An aspartate on a β-strand, with both its charged side chain and its backbone available for hydrogen bonds, marks this site on the UPF0033 domain-containing protein from the Terrabacteria group. The binder is a nanobody, numbered sequentially along its chain, as is the target. Every structure and binding outcome here comes from computation rather than experiment.

Target sequence: MTTVDAKGYSCPEPVIMLRKAMMAKDNEYTVLVDNTASRENVTRYAEHQGYTVSVSEADGVYTLICRK

Starting nanobody: QVQLVESGGGLVQAGGSLTLSCVASGRTSIIRDAGWFRQAPGKEREFVAAILFTLNKTNYADSVKGRFTISRDDAKNTVYLQMNSLKPEETAVYYCAAGRGVYKPGSPEWYDYWGQGTQVTVSS

Computed backbone of the complex, before any changes:
């Protein structure tokens, strides 16, 4: 399992980080972001790559679990 | 642009303890995760422990669980490895590694920065 900690970054950096992590071709990625724009852009990117995204939120941090 | 320096290695008797330190300097704000690896002569580099800073999430090799603890002091940009109940087979060079937030513990290719290593020798 790969975790991408992208808190504190804004677009496009969280998507760039996830794209790099996906070179490992894992079946699951966890991505942490702290703004709604990054949440939406990371979700869209992950879905385009064929993953299903589950989102949860706590204390201003969005946790995106991307699964194939 | 990031330098890692390990310290705290040395000679210790079996059953003893050591604390390794890894001090980061340079552009340390980009570092979000770290790990320890070790390499004995004639063997491949082996994963020991890793930490993802903001979640305080830790991972350990099975051979060291319960005996080793990885931790971080944010104010000092320092990552520690507390090693207890050391065994002679744990004699190795221990390397600190650091990454930029893509946390894949046990996978050395996902660490961007490496120290030069510190020798740990465990005598029987």
């Amino acid at each position: 399992m790969t975790t991408v900690d992208a808190k504190g970054y804004s677009c496009p950096e969280p998507v760039i980080m996830l794209r790099k992590a996906m070179m490992a071709k894992d079946n699951e990625y966890t991505v942490l972001v702290d703004n709604t724009a990054s949440r939406e852009n990371v979700t869209r990117y992950a879905e385009h790559q064929g993953y299903t995204v589950s989102v949860s939120e706590a204390d201003g941090v969005y946790t995106l679990i991307c699964r194939k | 642009q990031v330098q890692l320096v390990e310290s705290g290695g040395g000679l210790v008797q079996a059953g003893g303890s050591l604390t390794l330190s890894c001090v980061a300097s340079g552009r340390t704000s980009i570092i979000r995760d770290a790990g320890w690896f070790r390499q004995a002569p004639g063997k491949e580099r082996e994963f020991v422990a890793a930490i993802l800073f903001t979640l305080n999430k830790t991972n350990y090799a099975d051979s060291v669980k319960g005996r080793f603890t990885i931790s971080r002091d944010d104010a000092k940009n320092t990552v520690y490895l507390q090693m207890n109940s050391l065994k002679p087979e744990e004699t190795a060079v221990y390397y600190c590694a650091a990454g930029r937030g893509v946390y894949k513990p046990g996978s050395p290719e996902w660490y961007d920065y490496w120290g030069q290593g510190t020798q740990v020798t465990v005598s029987s």

At the start, Gly101 and Tyr103 in the nanobody's CDR3 loop pair backbone to backbone with target Asp5 and Thr3, while Trp110 rests against a target helix. Residues belong to the nanobody unless marked as the target's. Each design is compared with the parent, the best design so far, and its mutations carry forward only if it becomes the new parent.

What do Leu52→Tyr in CDR2 and Asp112→Ser in CDR3 do together? Predicted binding is greatly reduced. In the parent, Leu52 lies against target Thr3 and Asp112 grazes target Lys20. The variant cannot be placed reliably, so neither mutation can be singled out.

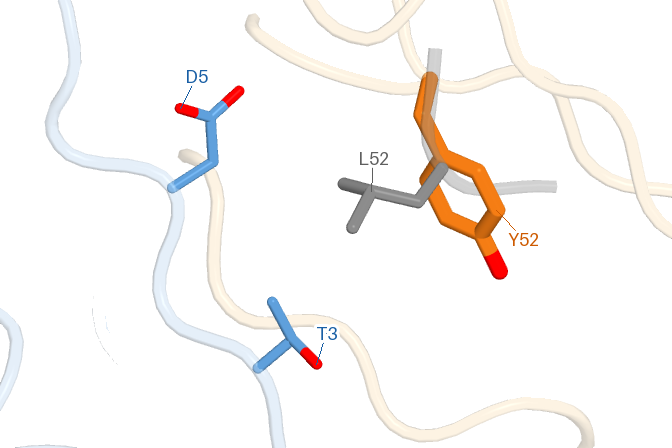
Leu52→Tyr near target Thr3 and Asp5, with the old side chain gray, the new one orange and target residues blue. Dashes in these pictures mark polar contacts in a single prediction; the description keeps to bonds found in a majority of the models.

How does Arg32→His in CDR1 fare? It is predicted to boost binding, and this design becomes the parent. Arginine hydrogen-bonds to the backbone of target Asp5 and Lys7 and touches target Tyr9. Histidine keeps the latter two contacts and packs against the aspartate. Elsewhere, Val102 leaves target Ala21, while Arg100 gains a backbone hydrogen bond to target Tyr9 and escapes the like charge of target Lys20, so the benefit may be partly indirect.

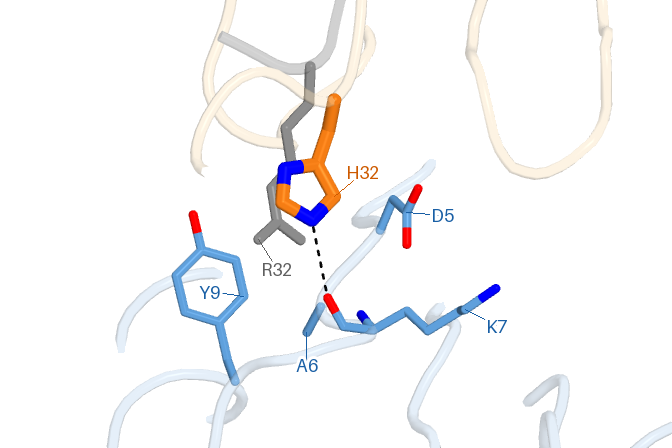
Arg32→His beside target Asp5, Lys7 and Tyr9.

What if His32→Phe joins Lys104→Arg and Trp110→Ile in CDR3? The design scores far below the parent, with no dependable pose. His32 had contacted target Asp5, Lys7 and Tyr9, and Trp110 had covered target Lys20 and Ala21, while Lys104 made only glancing contact. Losing histidine's polarity or tryptophan's broad ring could matter.

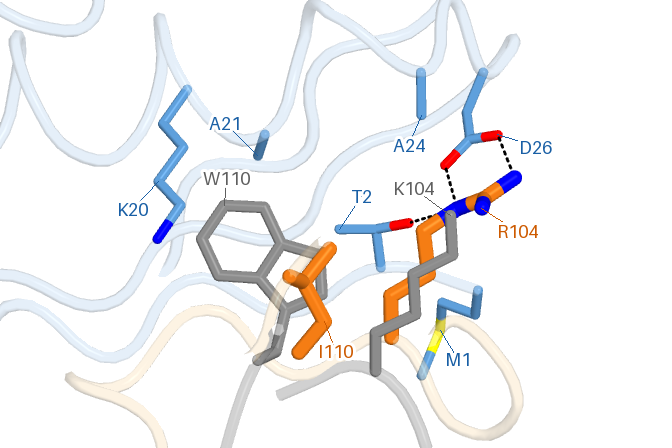
Lys104→Arg and Trp110→Ile with target Thr2, Lys20, Ala21, Ala24 and Asp26.

What follows from Thr54→Asp in CDR2? By the model, the nanobody is far less likely to bind. Threonine hydrogen-bonds to target Asp5 and touches target Leu32. No reliable complex emerges with aspartate, which probably suffers from placing a negative charge beside another carboxylate and a hydrophobic side chain.

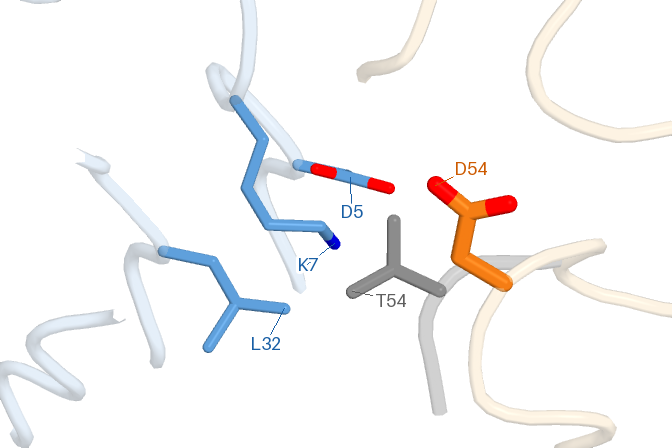
Thr54→Asp near target Asp5, Lys7 and Leu32.

Does Lys104→Thr alter the prediction? Yes, predicted binding is reduced. Lysine only brushes target Thr2, Ala24 and Asp26, whereas threonine hydrogen-bonds to target Thr2. The new bond may not repay the loss of a positive charge near the target's aspartate.

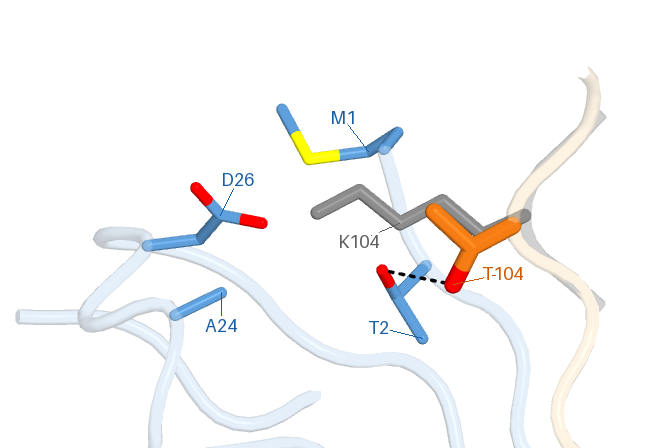
Lys104→Thr among target Thr2, Ala24 and Asp26.

What about Leu52→Val, Leu55→Phe and Tyr103→Asp? The combination is predicted to be very harmful, and its placement is uncertain. In the parent, Leu52 covers target Thr3 and Asp5, Leu55 meets target Leu32, and Tyr103 lies along target Thr3. All of this strand packing is altered at once, so the cause is unresolved.

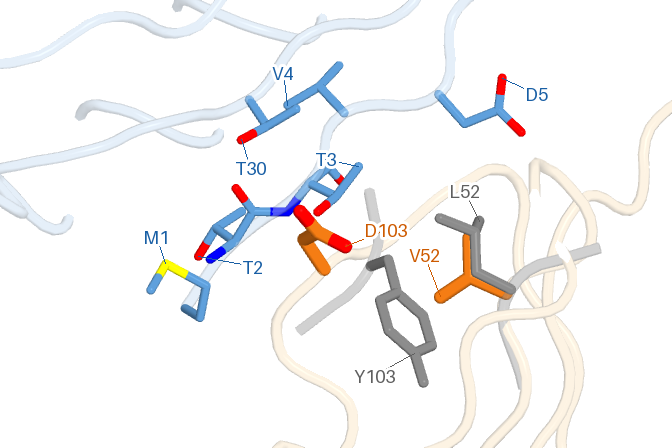
Tyr103→Asp and Leu52→Val laid onto the earlier design's pose, near target Thr3 and Asp5.

What happens with Trp110→Phe? Predicted binding is improved, making this design the parent. Phenylalanine keeps tryptophan's packing against target Lys20 and Ala21 and adds target Ala24. Ile30 gains a backbone hydrogen bond to target Tyr9, Arg100 forms a salt bridge with target Glu13, and Val102 returns to target Ala21. The smaller ring may let CDR3 settle more closely against the helix.

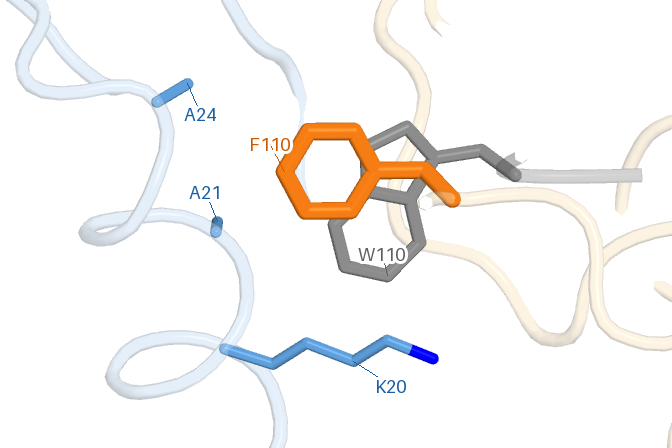
Trp110→Phe against target Lys20, Ala21 and Ala24.

How does the CDR3 charge reversal Glu109→Arg compare? Predicted binding is essentially unchanged, so the parent stays. Glutamate skims target Lys20, and arginine skims both that residue and target Met23, while Ile30 loses its backbone bond. Such light contact may explain why the charge matters little.

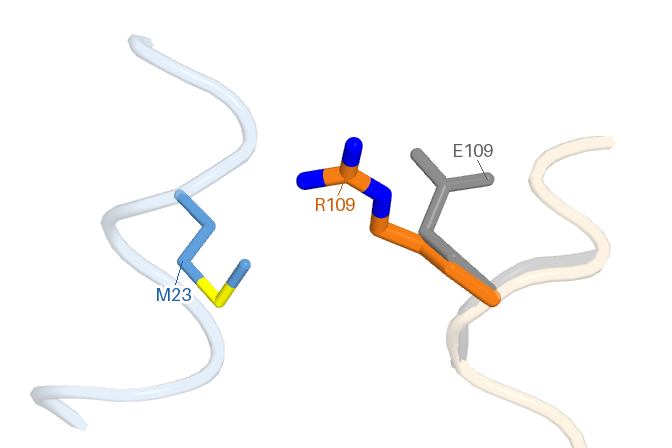
Glu109→Arg beside target Met23.

And Ser107→Asp, in the same loop? It is predicted to diminish binding. Neither side chain has a steady contact with the target, but Phe110 loses its packing against target Ala21, suggesting an indirect effect through loop shape.

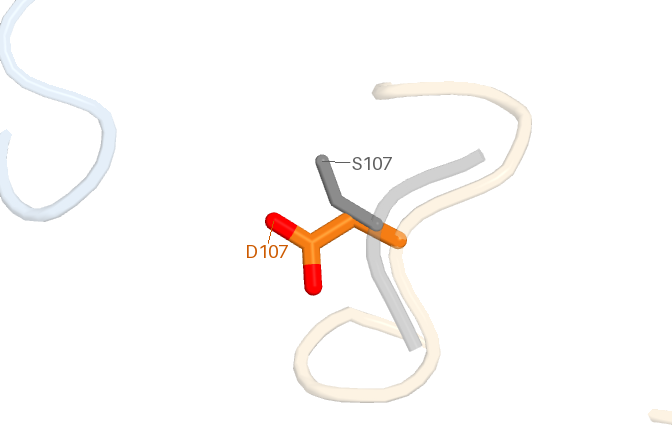
Ser107→Asp, with no target residue close enough to be drawn.

What does His32→Trp do? The design scores far below the parent. Histidine fits against target Asp5 and Tyr9 and bonds to the aspartate's backbone. Tryptophan yields no trustworthy pose, perhaps because its rigid double ring cannot fit there while making that bond.

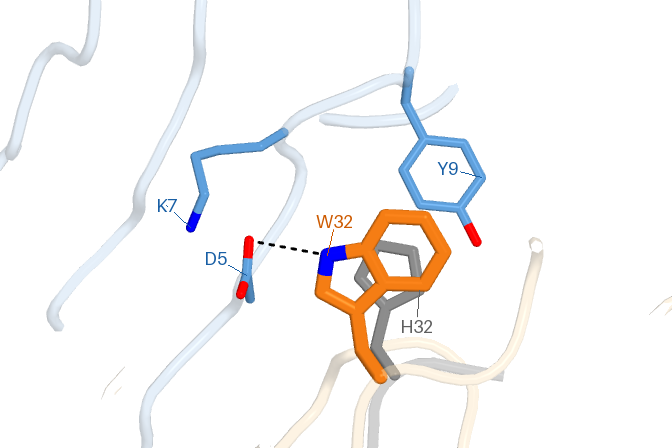
His32→Trp near target Asp5, Lys7 and Tyr9.

How do Tyr103→Glu and Phe110→Glu fare together? Predicted binding is sharply reduced, with no settled complex. The parent's rings cover target Thr3 and the helix patch of target Lys20, Ala21 and Ala24. Carboxylates are costly to bury and probably make poor substitutes.

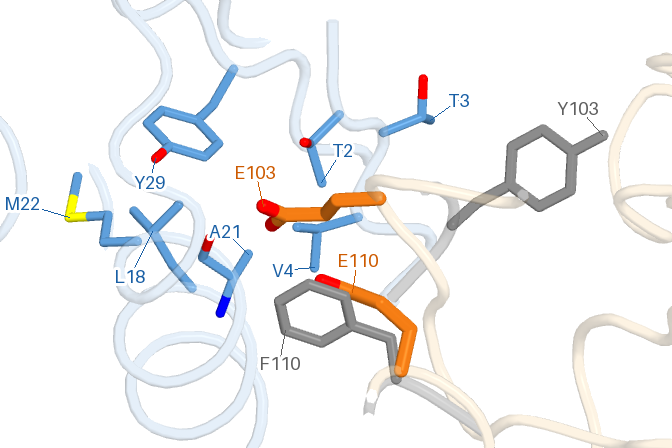
Tyr103→Glu and Phe110→Glu laid onto the earlier design's pose, with target Thr3, Ala21 and Met22.

What comes of Tyr103→Arg, Glu109→Ile and Phe110→Met? The model finds this design much less likely to bind and cannot position it with confidence. The same rings disappear from target Thr3 and the helix, along with Glu109's faint touch on target Lys20. Flexible chains may replace flat surfaces badly, though no mutation is isolated.

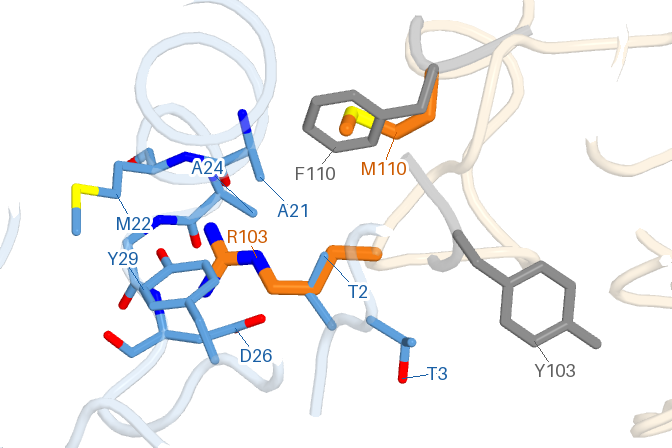
Tyr103→Arg and Phe110→Met laid onto the earlier design's pose, with target Thr3, Ala21 and Ala24.

Where do His32→Phe, Arg100→Trp and Tyr103→Thr leave the design? It scores far below the parent and has no reliable pose. Phenylalanine cannot supply histidine's hydrogen bond to target Asp5, tryptophan cannot keep the salt bridge to target Glu13, and threonine offers target Thr3 less surface. Any of these could contribute.

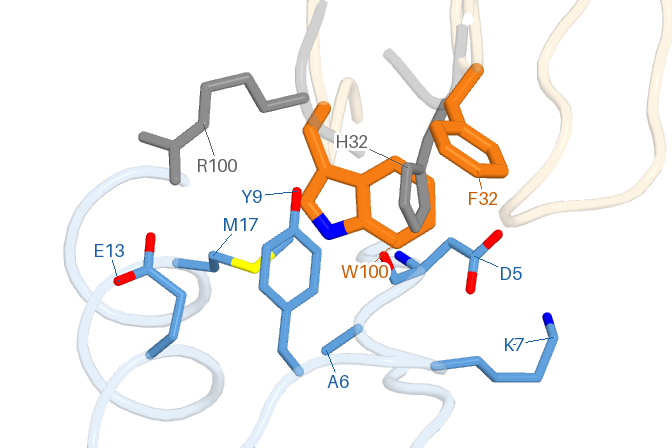
Arg100→Trp and His32→Phe laid onto the earlier design's pose, near target Asp5, Tyr9 and Glu13.

What is the effect of Arg100→Gln with Gly101→Pro? The pair is predicted to be very harmful, leaving the complex undefined. In the parent, Arg100 bonds to target Tyr9 and Glu13, and Gly101 pairs with the backbone of target Asp5. Proline lacks an amide hydrogen and restricts the chain, so it may break that pairing, although the lost charge could also count.

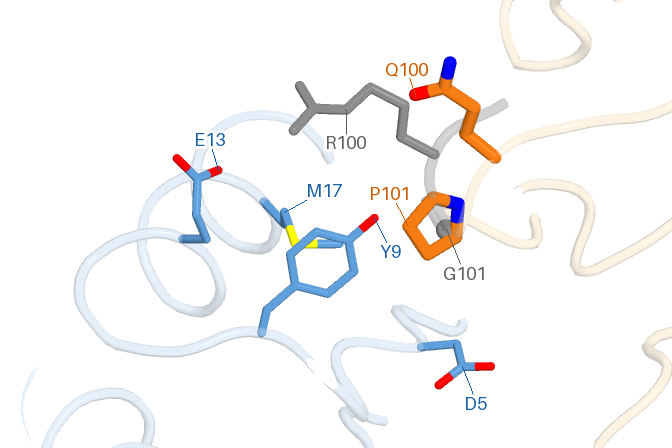
Gly101→Pro and Arg100→Gln with target Asp5, Tyr9, Glu13 and Met17.

What about Phe110→Val plus Asp112→Arg? Predicted binding is greatly reduced, and no convincing pose remains. Both original residues engage target Lys20, Phe110 by packing and Asp112 through a salt bridge. Valine would probably cover less of the helix, and arginine could turn attraction into repulsion.

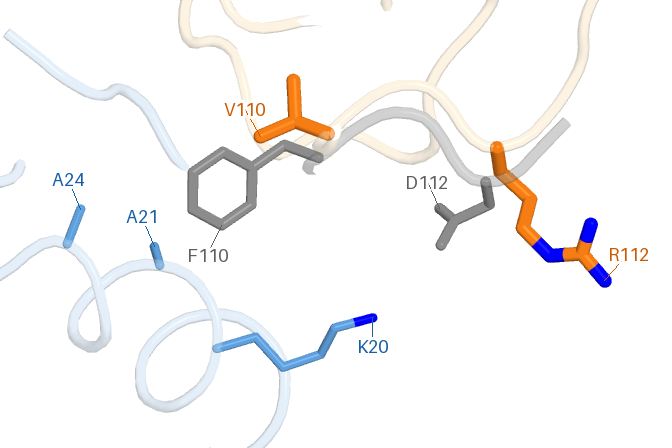
Phe110→Val and Asp112→Arg near target Lys20, Ala21 and Ala24.

What happens when Thr54→Val accompanies Ser107→Asp and Glu109→Arg? The set is predicted to be helpful, and all three pass into the new parent. Position 54 trades hydrogen bonds to target Asp5 and Lys7 for packing against target Asp5 and Leu32. Arg109 now lies against target Met23 and bonds to its backbone, while Asp107 has no steady contact. Since Asp107 alone scores lower and Arg109 alone is neutral, valine is a plausible contributor, but the mutations may depend on one another.

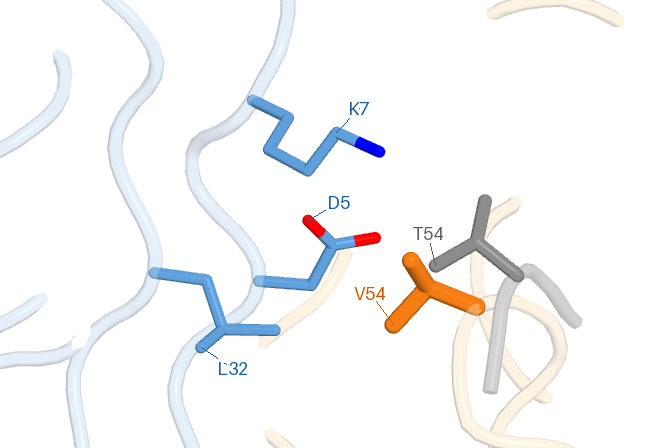
Thr54→Val beside target Asp5, Lys7 and Leu32.

Does Val54→Ile make a difference? It is predicted to be harmless but no real help, so valine stays. Isoleucine keeps the packing against target Asp5 and Leu32 and also reaches target Lys7. Valine apparently supplies enough nonpolar surface already.

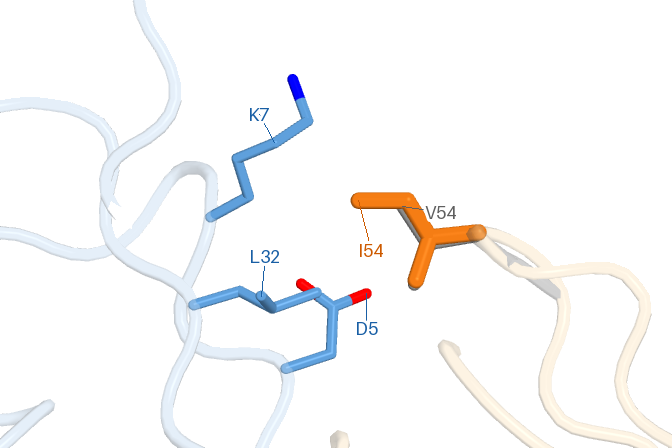
Val54→Ile beside target Asp5, Lys7 and Leu32.

How does Leu52→Tyr behave alongside Phe110→Met? Together they are predicted to diminish binding severely. The parent's residues pack against target Thr3 and the helix, respectively, but the variant's contacts are too uncertain to read. Each mutation has appeared in another poorly scoring combination, yet neither has been tested alone.

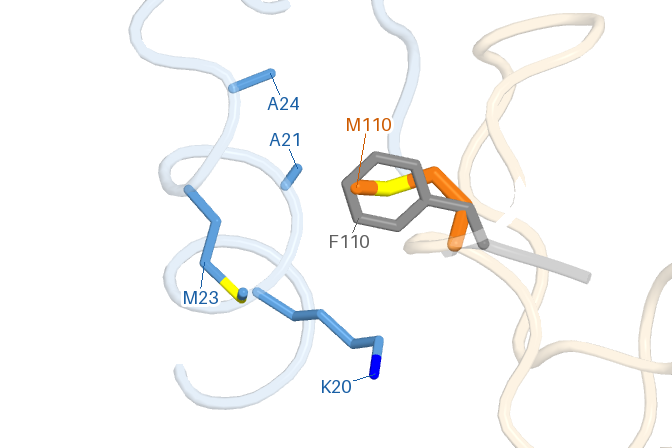
Phe110→Met near target Lys20, Ala21, Met23 and Ala24.

What do His32→Arg and the CDR3 mutation Pro108→Glu bring? The design scores above the parent and replaces it. Like histidine, arginine packs against target Asp5 and Tyr9 and bonds to the aspartate's backbone. It also forms a salt bridge with that aspartate and a hydrogen bond to the backbone of target Lys7. Position 108 has no steady contact before or after. Because histidine outscored arginine earlier, the gain may reflect the changed surroundings or an effect of Glu108 on the loop.

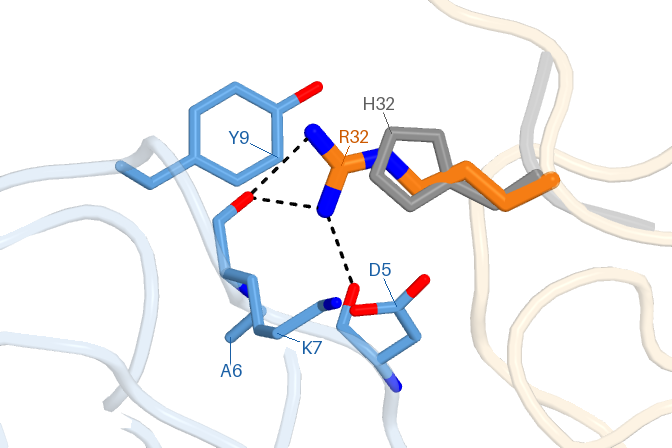
His32→Arg beside target Asp5, Lys7 and Tyr9.

This last design is the best overall, scoring far above the start with a confidently predicted interface. It carries Thr54→Val, Ser107→Asp, Pro108→Glu, Glu109→Arg and Trp110→Phe, with position 32 back at its original arginine.

Final nanobody: QVQLVESGGGLVQAGGSLTLSCVASGRTSIIRDAGWFRQAPGKEREFVAAILFVLNKTNYADSVKGRFTISRDDAKNTVYLQMNSLKPEETAVYYCAAGRGVYKPGDERFYDYWGQGTQVTVSS

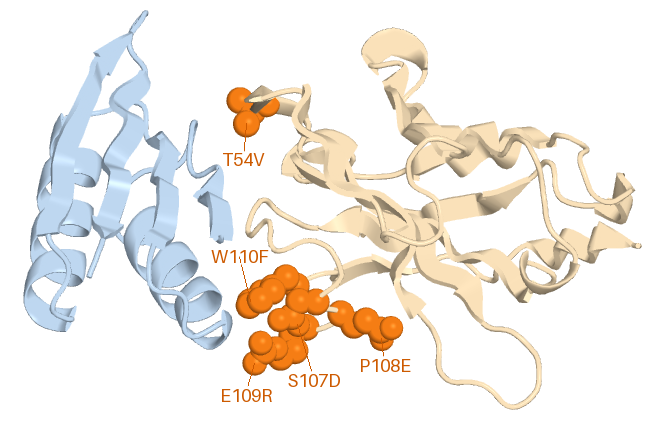
The whole final complex, with the target pale blue, the binder pale orange and side chains that differ from the start as orange spheres.

The predictions favor a binder that pairs its backbone with target Asp5 and Thr3 through Gly101 and Tyr103. Around that aspartate, they favor arginine or histidine at 32, depending on context, and valine or isoleucine at 54, with leucines retained at 52 and 55. Against the target helix, phenylalanine is the preferred choice at 110, supported by Val102 and Arg109. At the rim, Lys104 and Asp112 complement target Asp26 and Lys20.

The clearest things to avoid, by the model, are aspartate at 54 and tryptophan at 32, followed by threonine at 104 and aspartate introduced alone at 107. Proline at 101, tyrosine at 52 and nonaromatic residues at 103 or 110 also look unfavorable, although that evidence comes only from combined mutations.